Client: The target is a DUF2591 domain-containing protein from Betaproteobacteria, possibly just one domain of it. Its site mixes aromatic rings with charged side chains and exposed backbone. How can a nanobody cover the greasy parts without leaving polar groups unpartnered?

The target sequence is: MKVSELKDELLDYWVAKANGVIEVHVVDAHCLVDHMPWKPSINWSQGGPIIEREGINLGHSLEAGSENCVAYMRSGRNRQKGLTPLVAAMRCYVDFKFGEEVSD

The starting nanobody is: QVQLAESGGGLVQPGGSLRLSCSASGGKKKPNRMGWYRQAPGKQRELVASIFASRASNTNYADSVKGRFTISRDNVEKRVYLEMNNLKPEDTAVYYCNALEGLKDYWGQGTQVTVSS

In silico complex, binder last:
Amino acid sequence: MKVSELKDELLDYWVAKANGVIEVHVVDAHCLVDHMPWKPSINWSQGGPIIEREGINLGHSLEAGSENCVAYMRSGRNRQKGLTPLVAAMRCYVDFKFGEEVSD
Amino acid sequence: QVQLAESGGGLVQPGGSLRLSCSASGGKKKPNRMGWYRQAPGKQRELVASIFASRASNTNYADSVKGRFTISRDNVEKRVYLEMNNLKPEDTAVYYCNALEGLKDYWGQGTQVTVSS
């Protein structure tokens, strides 16, 4: 599965695994970690600390297309796009930890 | 399916060192992540260190072990090590090797590390 195609609870799942979380429960298309909603791809209070800790760069593309938010590591690598800055950043983080594809 | 075998645990004095080893066998895919977790009596299992399968090896460490512990992987990426230096009594726990293959976490049987005078 390509990281560039991860979204919603599946993207949130792999972000938790990148953090080393043992138990991630998917219930009704949402992730739970420690019995609490885990949504770093839409919740800045959860995704923002990851962006800050990892030094993820955020940007916007002027190119035509729906996914014009971009994210990449300080090295310029692990470049990912998204509909929002958080989606791009969380895909970038998963790419950084697991590579461009994850085995499911 | 993945089978994990740990070795290297034991009794050591404070300030001492140990090296844990874990070998993985079986499995059909390269693990997405391998690592070490620990569980002290009466506590939940916690991450100690992990190493990822990305093009550049990435690692995570628990804050309590940064600068003292080092995770590494051998040439075939199915064996991991944990070098533990400057051991403290609070490092006493059962240490478990972990591998994330696909969506499943696999666990070893654990090896006891005891840091005591």

Consultant: That depends on where each side chain lands. All structures and outcomes here are model predictions, not experimental results. Numbering is sequential along each chain, with no antibody scheme. Each trial alters the running best, initially your starting design.

Client: What happens to binding if we put isoleucine in place of the binder's Phe52 and serine in place of Leu103?

Consultant: Predicted binding gets much weaker, and no reliable complex emerges. Phe52, in CDR2, rests against the target's Ala18, Lys97 and Phe98, while Leu103, in CDR3, covers its Tyr13 and Trp14. Shrinking both may sacrifice too much nonpolar contact, though their shares cannot be separated.

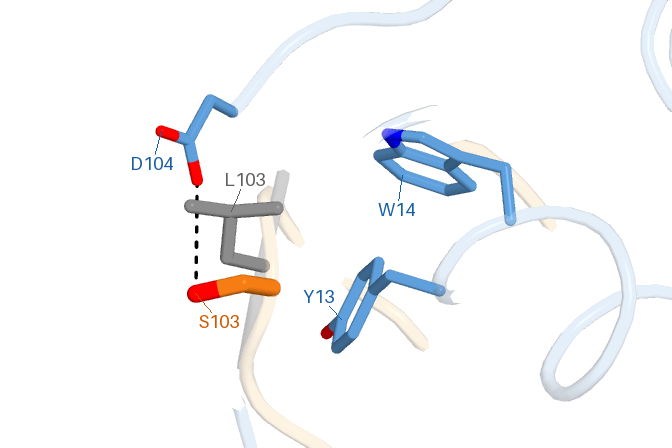
Serine in place of binder Leu103 near target Tyr13, Trp14 and Asp104, with the old side chain gray, the new one orange and target residues blue. Only one of the repeated predictions is pictured each time, with dashes for its possible hydrogen bonds; the description keeps to bonds found in a majority of the models.

Client: Is weaker binding predicted with arginine in place of Lys29 in CDR1?

Consultant: No, comparable binding is predicted. Lysine only grazes the target's Ser103 and Asp104. Arginine settles against that serine and keeps the charge, apparently adding little. Lys29 stays.

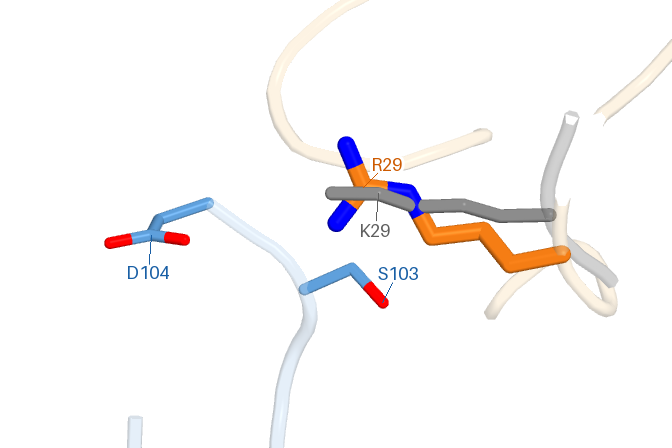
Arginine in place of binder Lys29, beside target Ser103 and Asp104.

Client: Are leucine in place of Arg33 and glutamate in place of Phe52 likely to be harmful?

Consultant: Yes, likely very harmful, leaving no dependable binding arrangement. Leucine cannot reproduce the hydrogen bond from Arg33, in CDR1, to the target's Lys17 backbone, and glutamate brings charge to a largely nonpolar contact. Either could contribute.

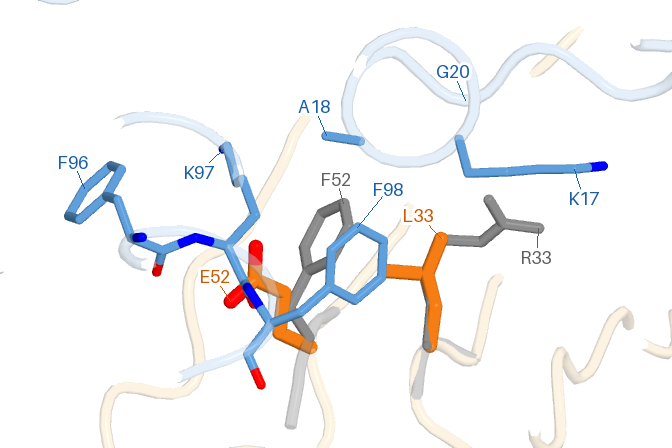
Leucine in place of binder Arg33 and glutamate in place of Phe52, overlaid on the earlier pose near target Lys17, Ala18 and Phe98.

Client: Rate arginine in place of the binder's Leu103.

Consultant: Beneficial, by the prediction, and it becomes the running best. Arginine keeps the backbone hydrogen bond to the target's Tyr13 and the packing against Tyr13 and Trp14, and adds a salt bridge to its Asp104. The binder's Lys29 also gains a hydrogen bond to that aspartate's backbone. A long side chain with a positive tip seems to suit rings bordered by an acid.

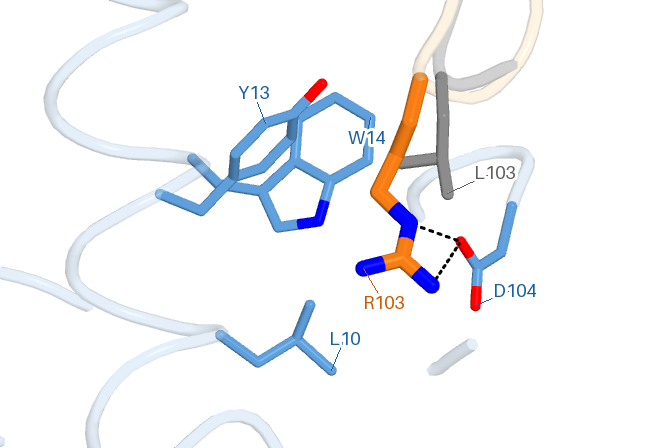
Arginine in place of binder Leu103, with target Tyr13, Trp14 and Asp104.

Client: State how glutamate in place of Leu100 and valine in place of Arg103, both in CDR3, alter the interaction.

Consultant: The predicted interaction is greatly diminished, with no credible docked structure. Leu100 lies against the target's Lys17 and Phe98, where burying a carboxylate may be costly, and valine cannot form arginine's salt bridge.

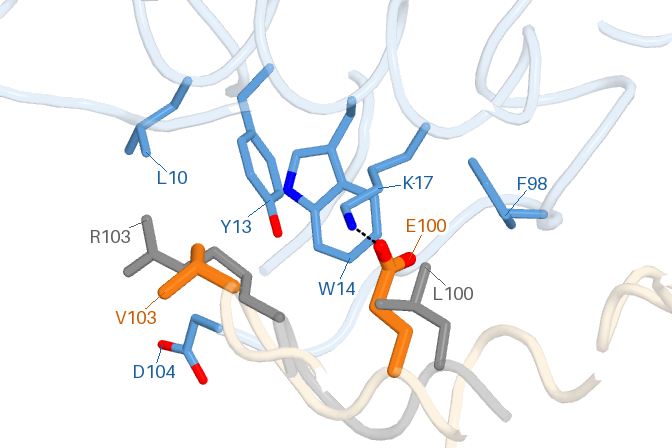
Glutamate in place of binder Leu100 and valine in place of Arg103, near target Trp14, Lys17, Phe98 and Asp104.

Client: What happens with valine in place of the binder's Asn58 and serine in place of Gly102?

Consultant: Predicted binding improves, and both are carried forward. In CDR2, valine trades asparagine's hydrogen bonds to the target's Phe96 and Lys97 for packing against both. In CDR3, serine rests on the target's Asp104, which glycine only brushed. The binder's Ser54 also gains a backbone-to-backbone hydrogen bond with Lys97. A closer fit may explain it, but neither substitution can be singled out.

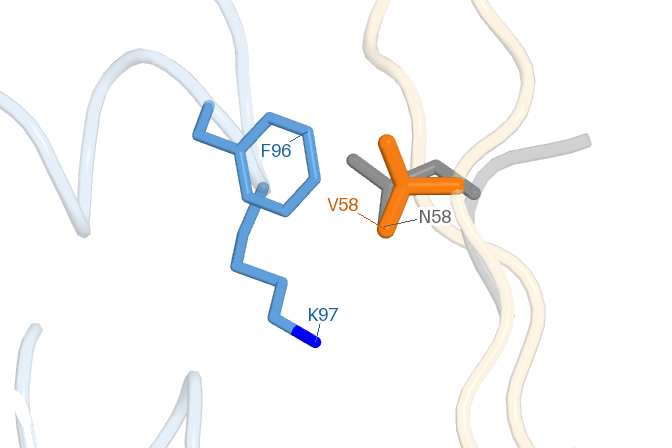
Valine in place of binder Asn58, beside target Phe96 and Lys97.

Client: Is weaker binding expected with alanine in place of the binder's Leu100?

Consultant: Yes, far weaker binding is predicted, and no trustworthy complex forms. This lone substitution suggests that leucine's bulk against the target's Lys17 and Phe98 matters greatly. A methyl group probably leaves a gap.

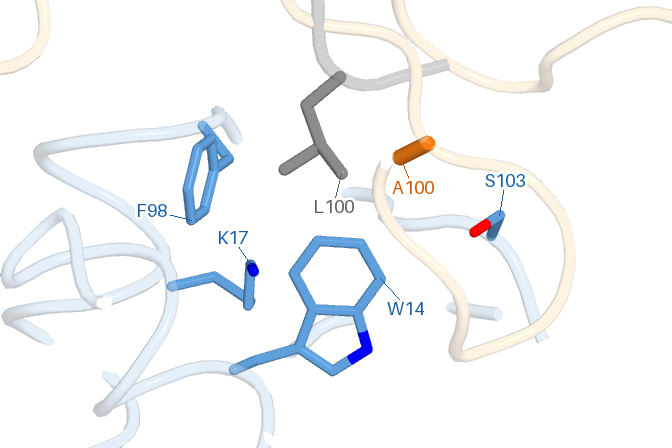
Alanine in place of binder Leu100, near target Trp14, Lys17 and Phe98.

Client: Are asparagine in place of the binder's Ser102 and lysine in place of Arg103 likely to be harmful?

Consultant: Yes, likely very harmful. Lysine still covers the target's Tyr13 and Trp14 but forms no salt bridge with Asp104, which asparagine hardly reaches. The binder's Asn32 also loses its hold on the target's Trp14 and Ser103. Preserving charge does not necessarily preserve geometry.

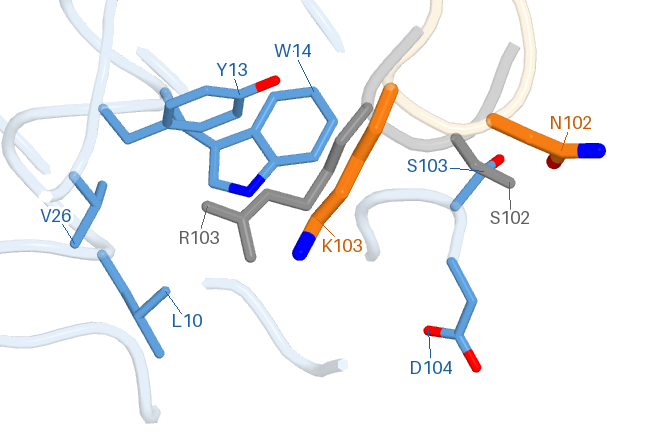
Asparagine in place of binder Ser102 and lysine in place of Arg103, with target Tyr13, Trp14, Ser103 and Asp104.

Client: Rate serine in place of the binder's Phe52 together with threonine in place of Ser54.

Consultant: Neutral, most likely, so neither is kept. Serine gives up most of the ring's packing, and the hydrogen bonding from position 54 moves from the target's Phe96 and Lys97 backbone to that of Phe98. The binder's Arg33 now leans on Phe98, perhaps compensating. Phe52 therefore looks replaceable in some settings.

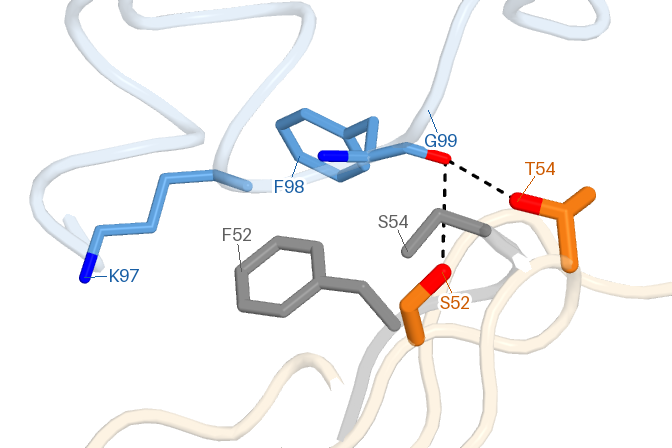
Serine in place of binder Phe52 and threonine in place of Ser54, with the old binder overlaid on the new pose near target Lys97, Phe98 and Gly99.

Client: State how isoleucine in place of the binder's Leu100 and lysine in place of Arg103 alter the interaction.

Consultant: It is predicted to be greatly diminished, with no convincing placement on the target. Isoleucine branches closer to the backbone and may fit poorly against the target's Lys17 and Phe98, while lysine may again miss the salt bridge. The blame cannot be divided.

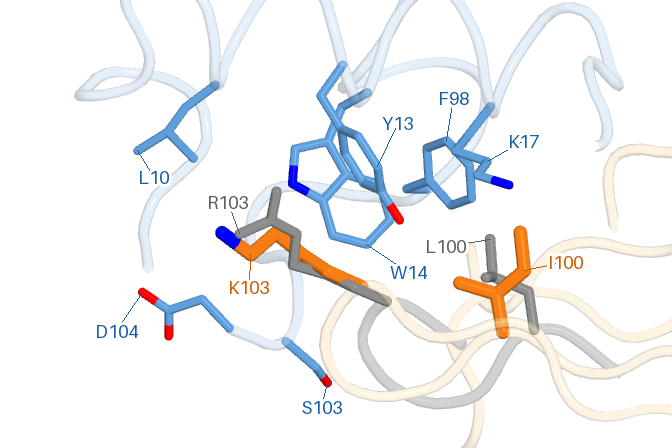
Isoleucine in place of binder Leu100 and lysine in place of Arg103, near target Trp14, Lys17, Phe98 and Asp104.

Client: What happens with arginine in place of Ser54 and proline in place of Ala56, both in CDR2?

Consultant: Predicted binding improves, and the pair joins the running best. Arginine gives up serine's hydrogen bonds to the target's Lys97, but still bonds to the Phe96 backbone and packs along both residues. Position 56 has no lasting target contact either way, though proline may stiffen the loop. Either could be responsible.

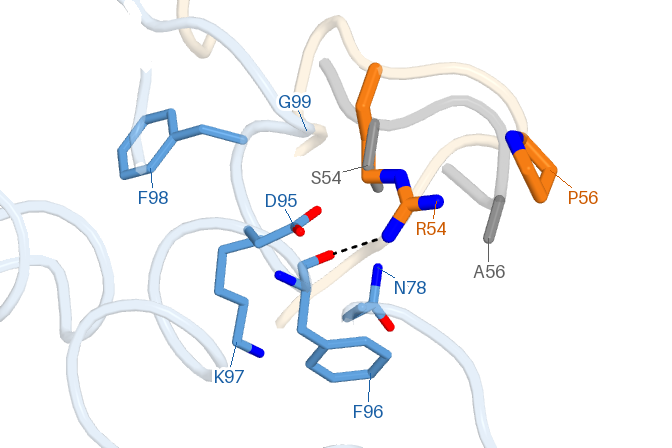
Arginine in place of binder Ser54 and proline in place of Ala56, near target Phe96, Lys97 and Phe98.

Client: Is weaker binding predicted with isoleucine in place of the binder's Arg33?

Consultant: No, comparable binding is expected. The hydrogen bond to the target's Lys17 backbone gives way to packing on Lys17 and Phe98, while the binder's Leu100 shifts from Phe98 to Trp14. It looks like an even trade, and Arg33 stays.

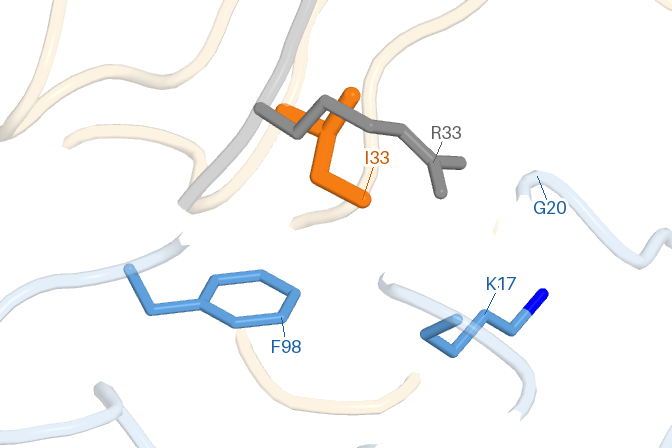
Isoleucine in place of binder Arg33, with target Lys17, Gly20 and Phe98.

Client: Are methionine in place of the binder's Leu100 and glutamate in place of Arg103 likely to be harmful?

Consultant: Yes, likely harmful. Methionine keeps the target's Phe98 but loses Lys17. Glutamate retains only Trp14, dropping the contacts with Leu10 and Tyr13 and the salt bridge to Asp104, which may now repel it. The binder's Lys29 and Asn32 lose hydrogen bonds too.

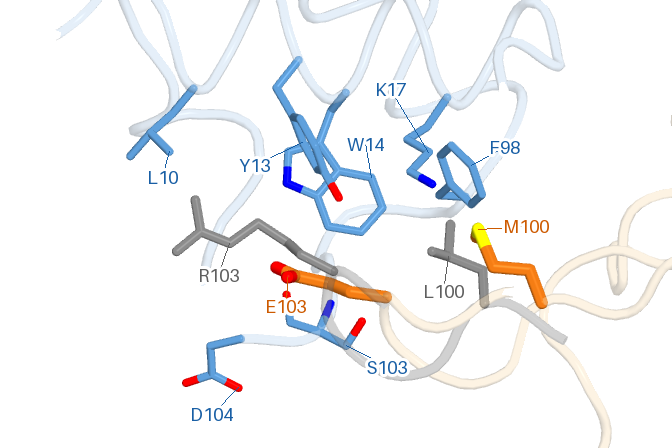
Methionine in place of binder Leu100 and glutamate in place of Arg103, near target Tyr13, Trp14, Phe98 and Asp104.

Client: Rate isoleucine in place of Ser102 with glutamate in place of Asp105, both in CDR3.

Consultant: Very harmful, most likely. Yet isoleucine packs on the target's Ser103 and Asp104, and glutamate preserves the salt bridge to its Lys17. The binder's Lys29 and Asn32 each lose a contact with the target's tail, perhaps through crowding, but that hardly explains so large a drop.

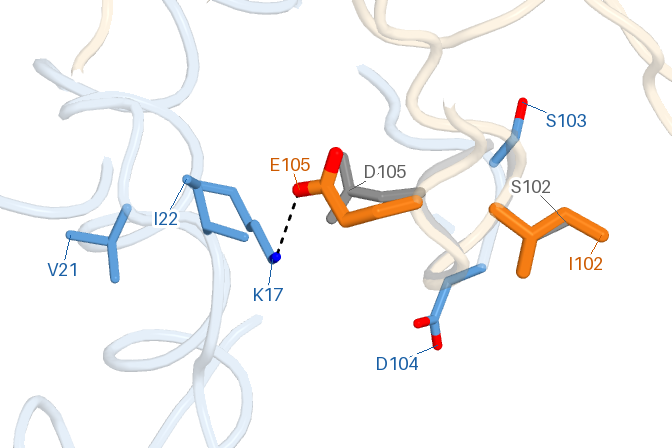
Isoleucine in place of binder Ser102 and glutamate in place of Asp105, near target Lys17, Ser103 and Asp104.

Client: State how tyrosine in place of Lys29 and histidine in place of Lys30, in CDR1, alter the interaction.

Consultant: The predicted interaction is diminished. Tyrosine loses the hydrogen bond to the target's Asp104 backbone, and position 30 only skims the target's Ser103 either way. Removing positive charge near this acidic tail may also hurt.

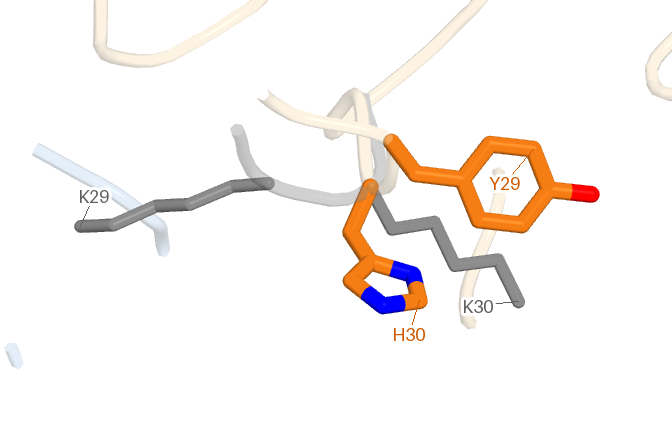
Tyrosine in place of binder Lys29 and histidine in place of Lys30, with the old binder overlaid on the new pose and no target residue close enough to draw.

Client: What happens with isoleucine in place of Ala53 in CDR2 and valine in place of Glu101 in CDR3?

Consultant: Predicted binding improves, so both are kept. The contacts do not explain why: neither position touches the target consistently, before or after, and the binder's Asn60 loses a hydrogen bond to the target's Ala18 backbone. Altered loop shape or reduced negative charge might contribute.

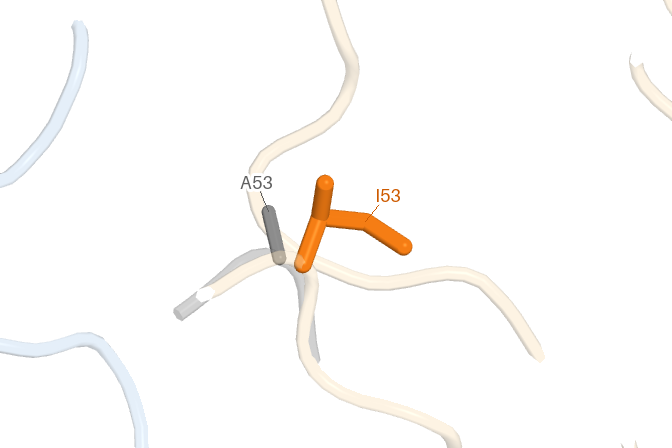
Isoleucine in place of binder Ala53, with no target residue close enough to draw.

Client: Is weaker binding expected with histidine in place of the binder's Arg54 and arginine in place of Ser102?

Consultant: Yes, weaker binding is predicted. In the running best, Arg54 bonds to the backbone of the target's Asp95 and Phe96 and lies against Phe98 and Gly99. The shorter histidine merely grazes Phe98, and new contacts from the binder's Arg55 apparently fail to compensate. Arg102 packs on the target's Asp104 as serine did, without a salt bridge.

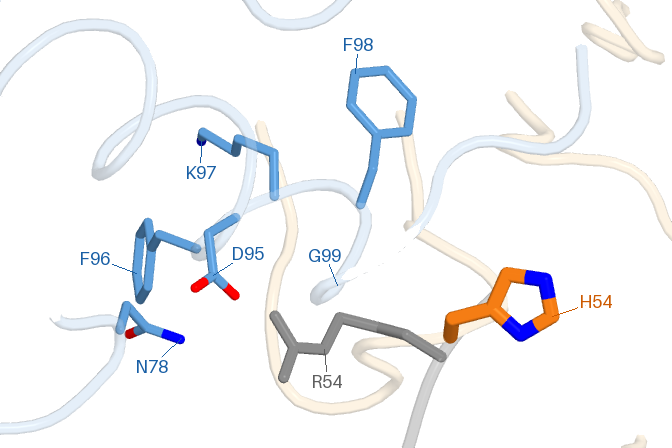
Histidine in place of binder Arg54, near target Asp95, Phe96, Phe98 and Gly99.

Client: Are arginine in place of the binder's Leu100 and asparagine in place of Asp105 likely to be harmful?

Consultant: Yes, likely very harmful, with no reliable complex. Arginine brings positive charge beside the target's Lys17 just as asparagine removes that lysine's salt-bridge partner, plausibly compounding the loss of leucine's fit.

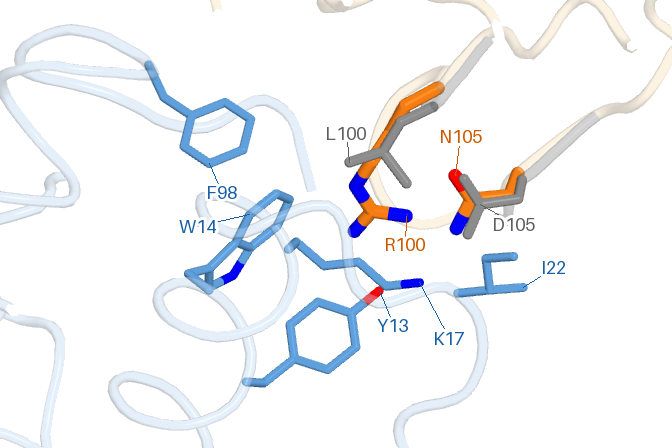
Arginine in place of binder Leu100 and asparagine in place of Asp105, overlaid on the earlier pose near target Lys17 and Phe98.

Client: Which design comes out best overall?

Consultant: The one carrying Ile53, Arg54, Pro56, Val58, Val101, Ser102 and Arg103. It is predicted to bind far better than the starting nanobody, with a confidently modelled interface.

Its sequence is: QVQLAESGGGLVQPGGSLRLSCSASGGKKKPNRMGWYRQAPGKQRELVASIFIRRPSVTNYADSVKGRFTISRDNVEKRVYLEMNNLKPEDTAVYYCNALVSRKDYWGQGTQVTVSS

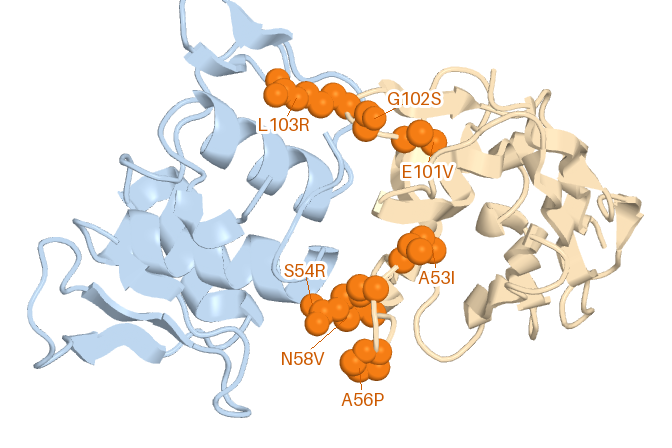
The whole final complex, with the target pale blue, the binder pale orange and side chains that differ from the start as orange spheres.

Client: So what does this target want from a binder?

Consultant: The predictions favor leucine at binder position 100, against the target's Lys17 and Phe98, and arginine at 103, spanning Tyr13 and Asp104. On evidence from paired substitutions, they also favor a small serine at 102, aspartate at 105 facing the target's Lys17, and lysine at 29 and arginine at 54 reaching the target's backbone.

The binder's Asn32 contacts the target's Trp14, Phe98 and Ser103, while framework residues Tyr37, Arg45 and Trp107 surround its Ile22, though none of those four is varied here. Binder positions 33 and 52 allow some exchange of polar and nonpolar contacts.

Above all, the predictions argue against shrinking Leu100. They also suggest avoiding charge at that position, bulk at 102 and any replacement for Arg103 that gives up its salt bridge, even lysine.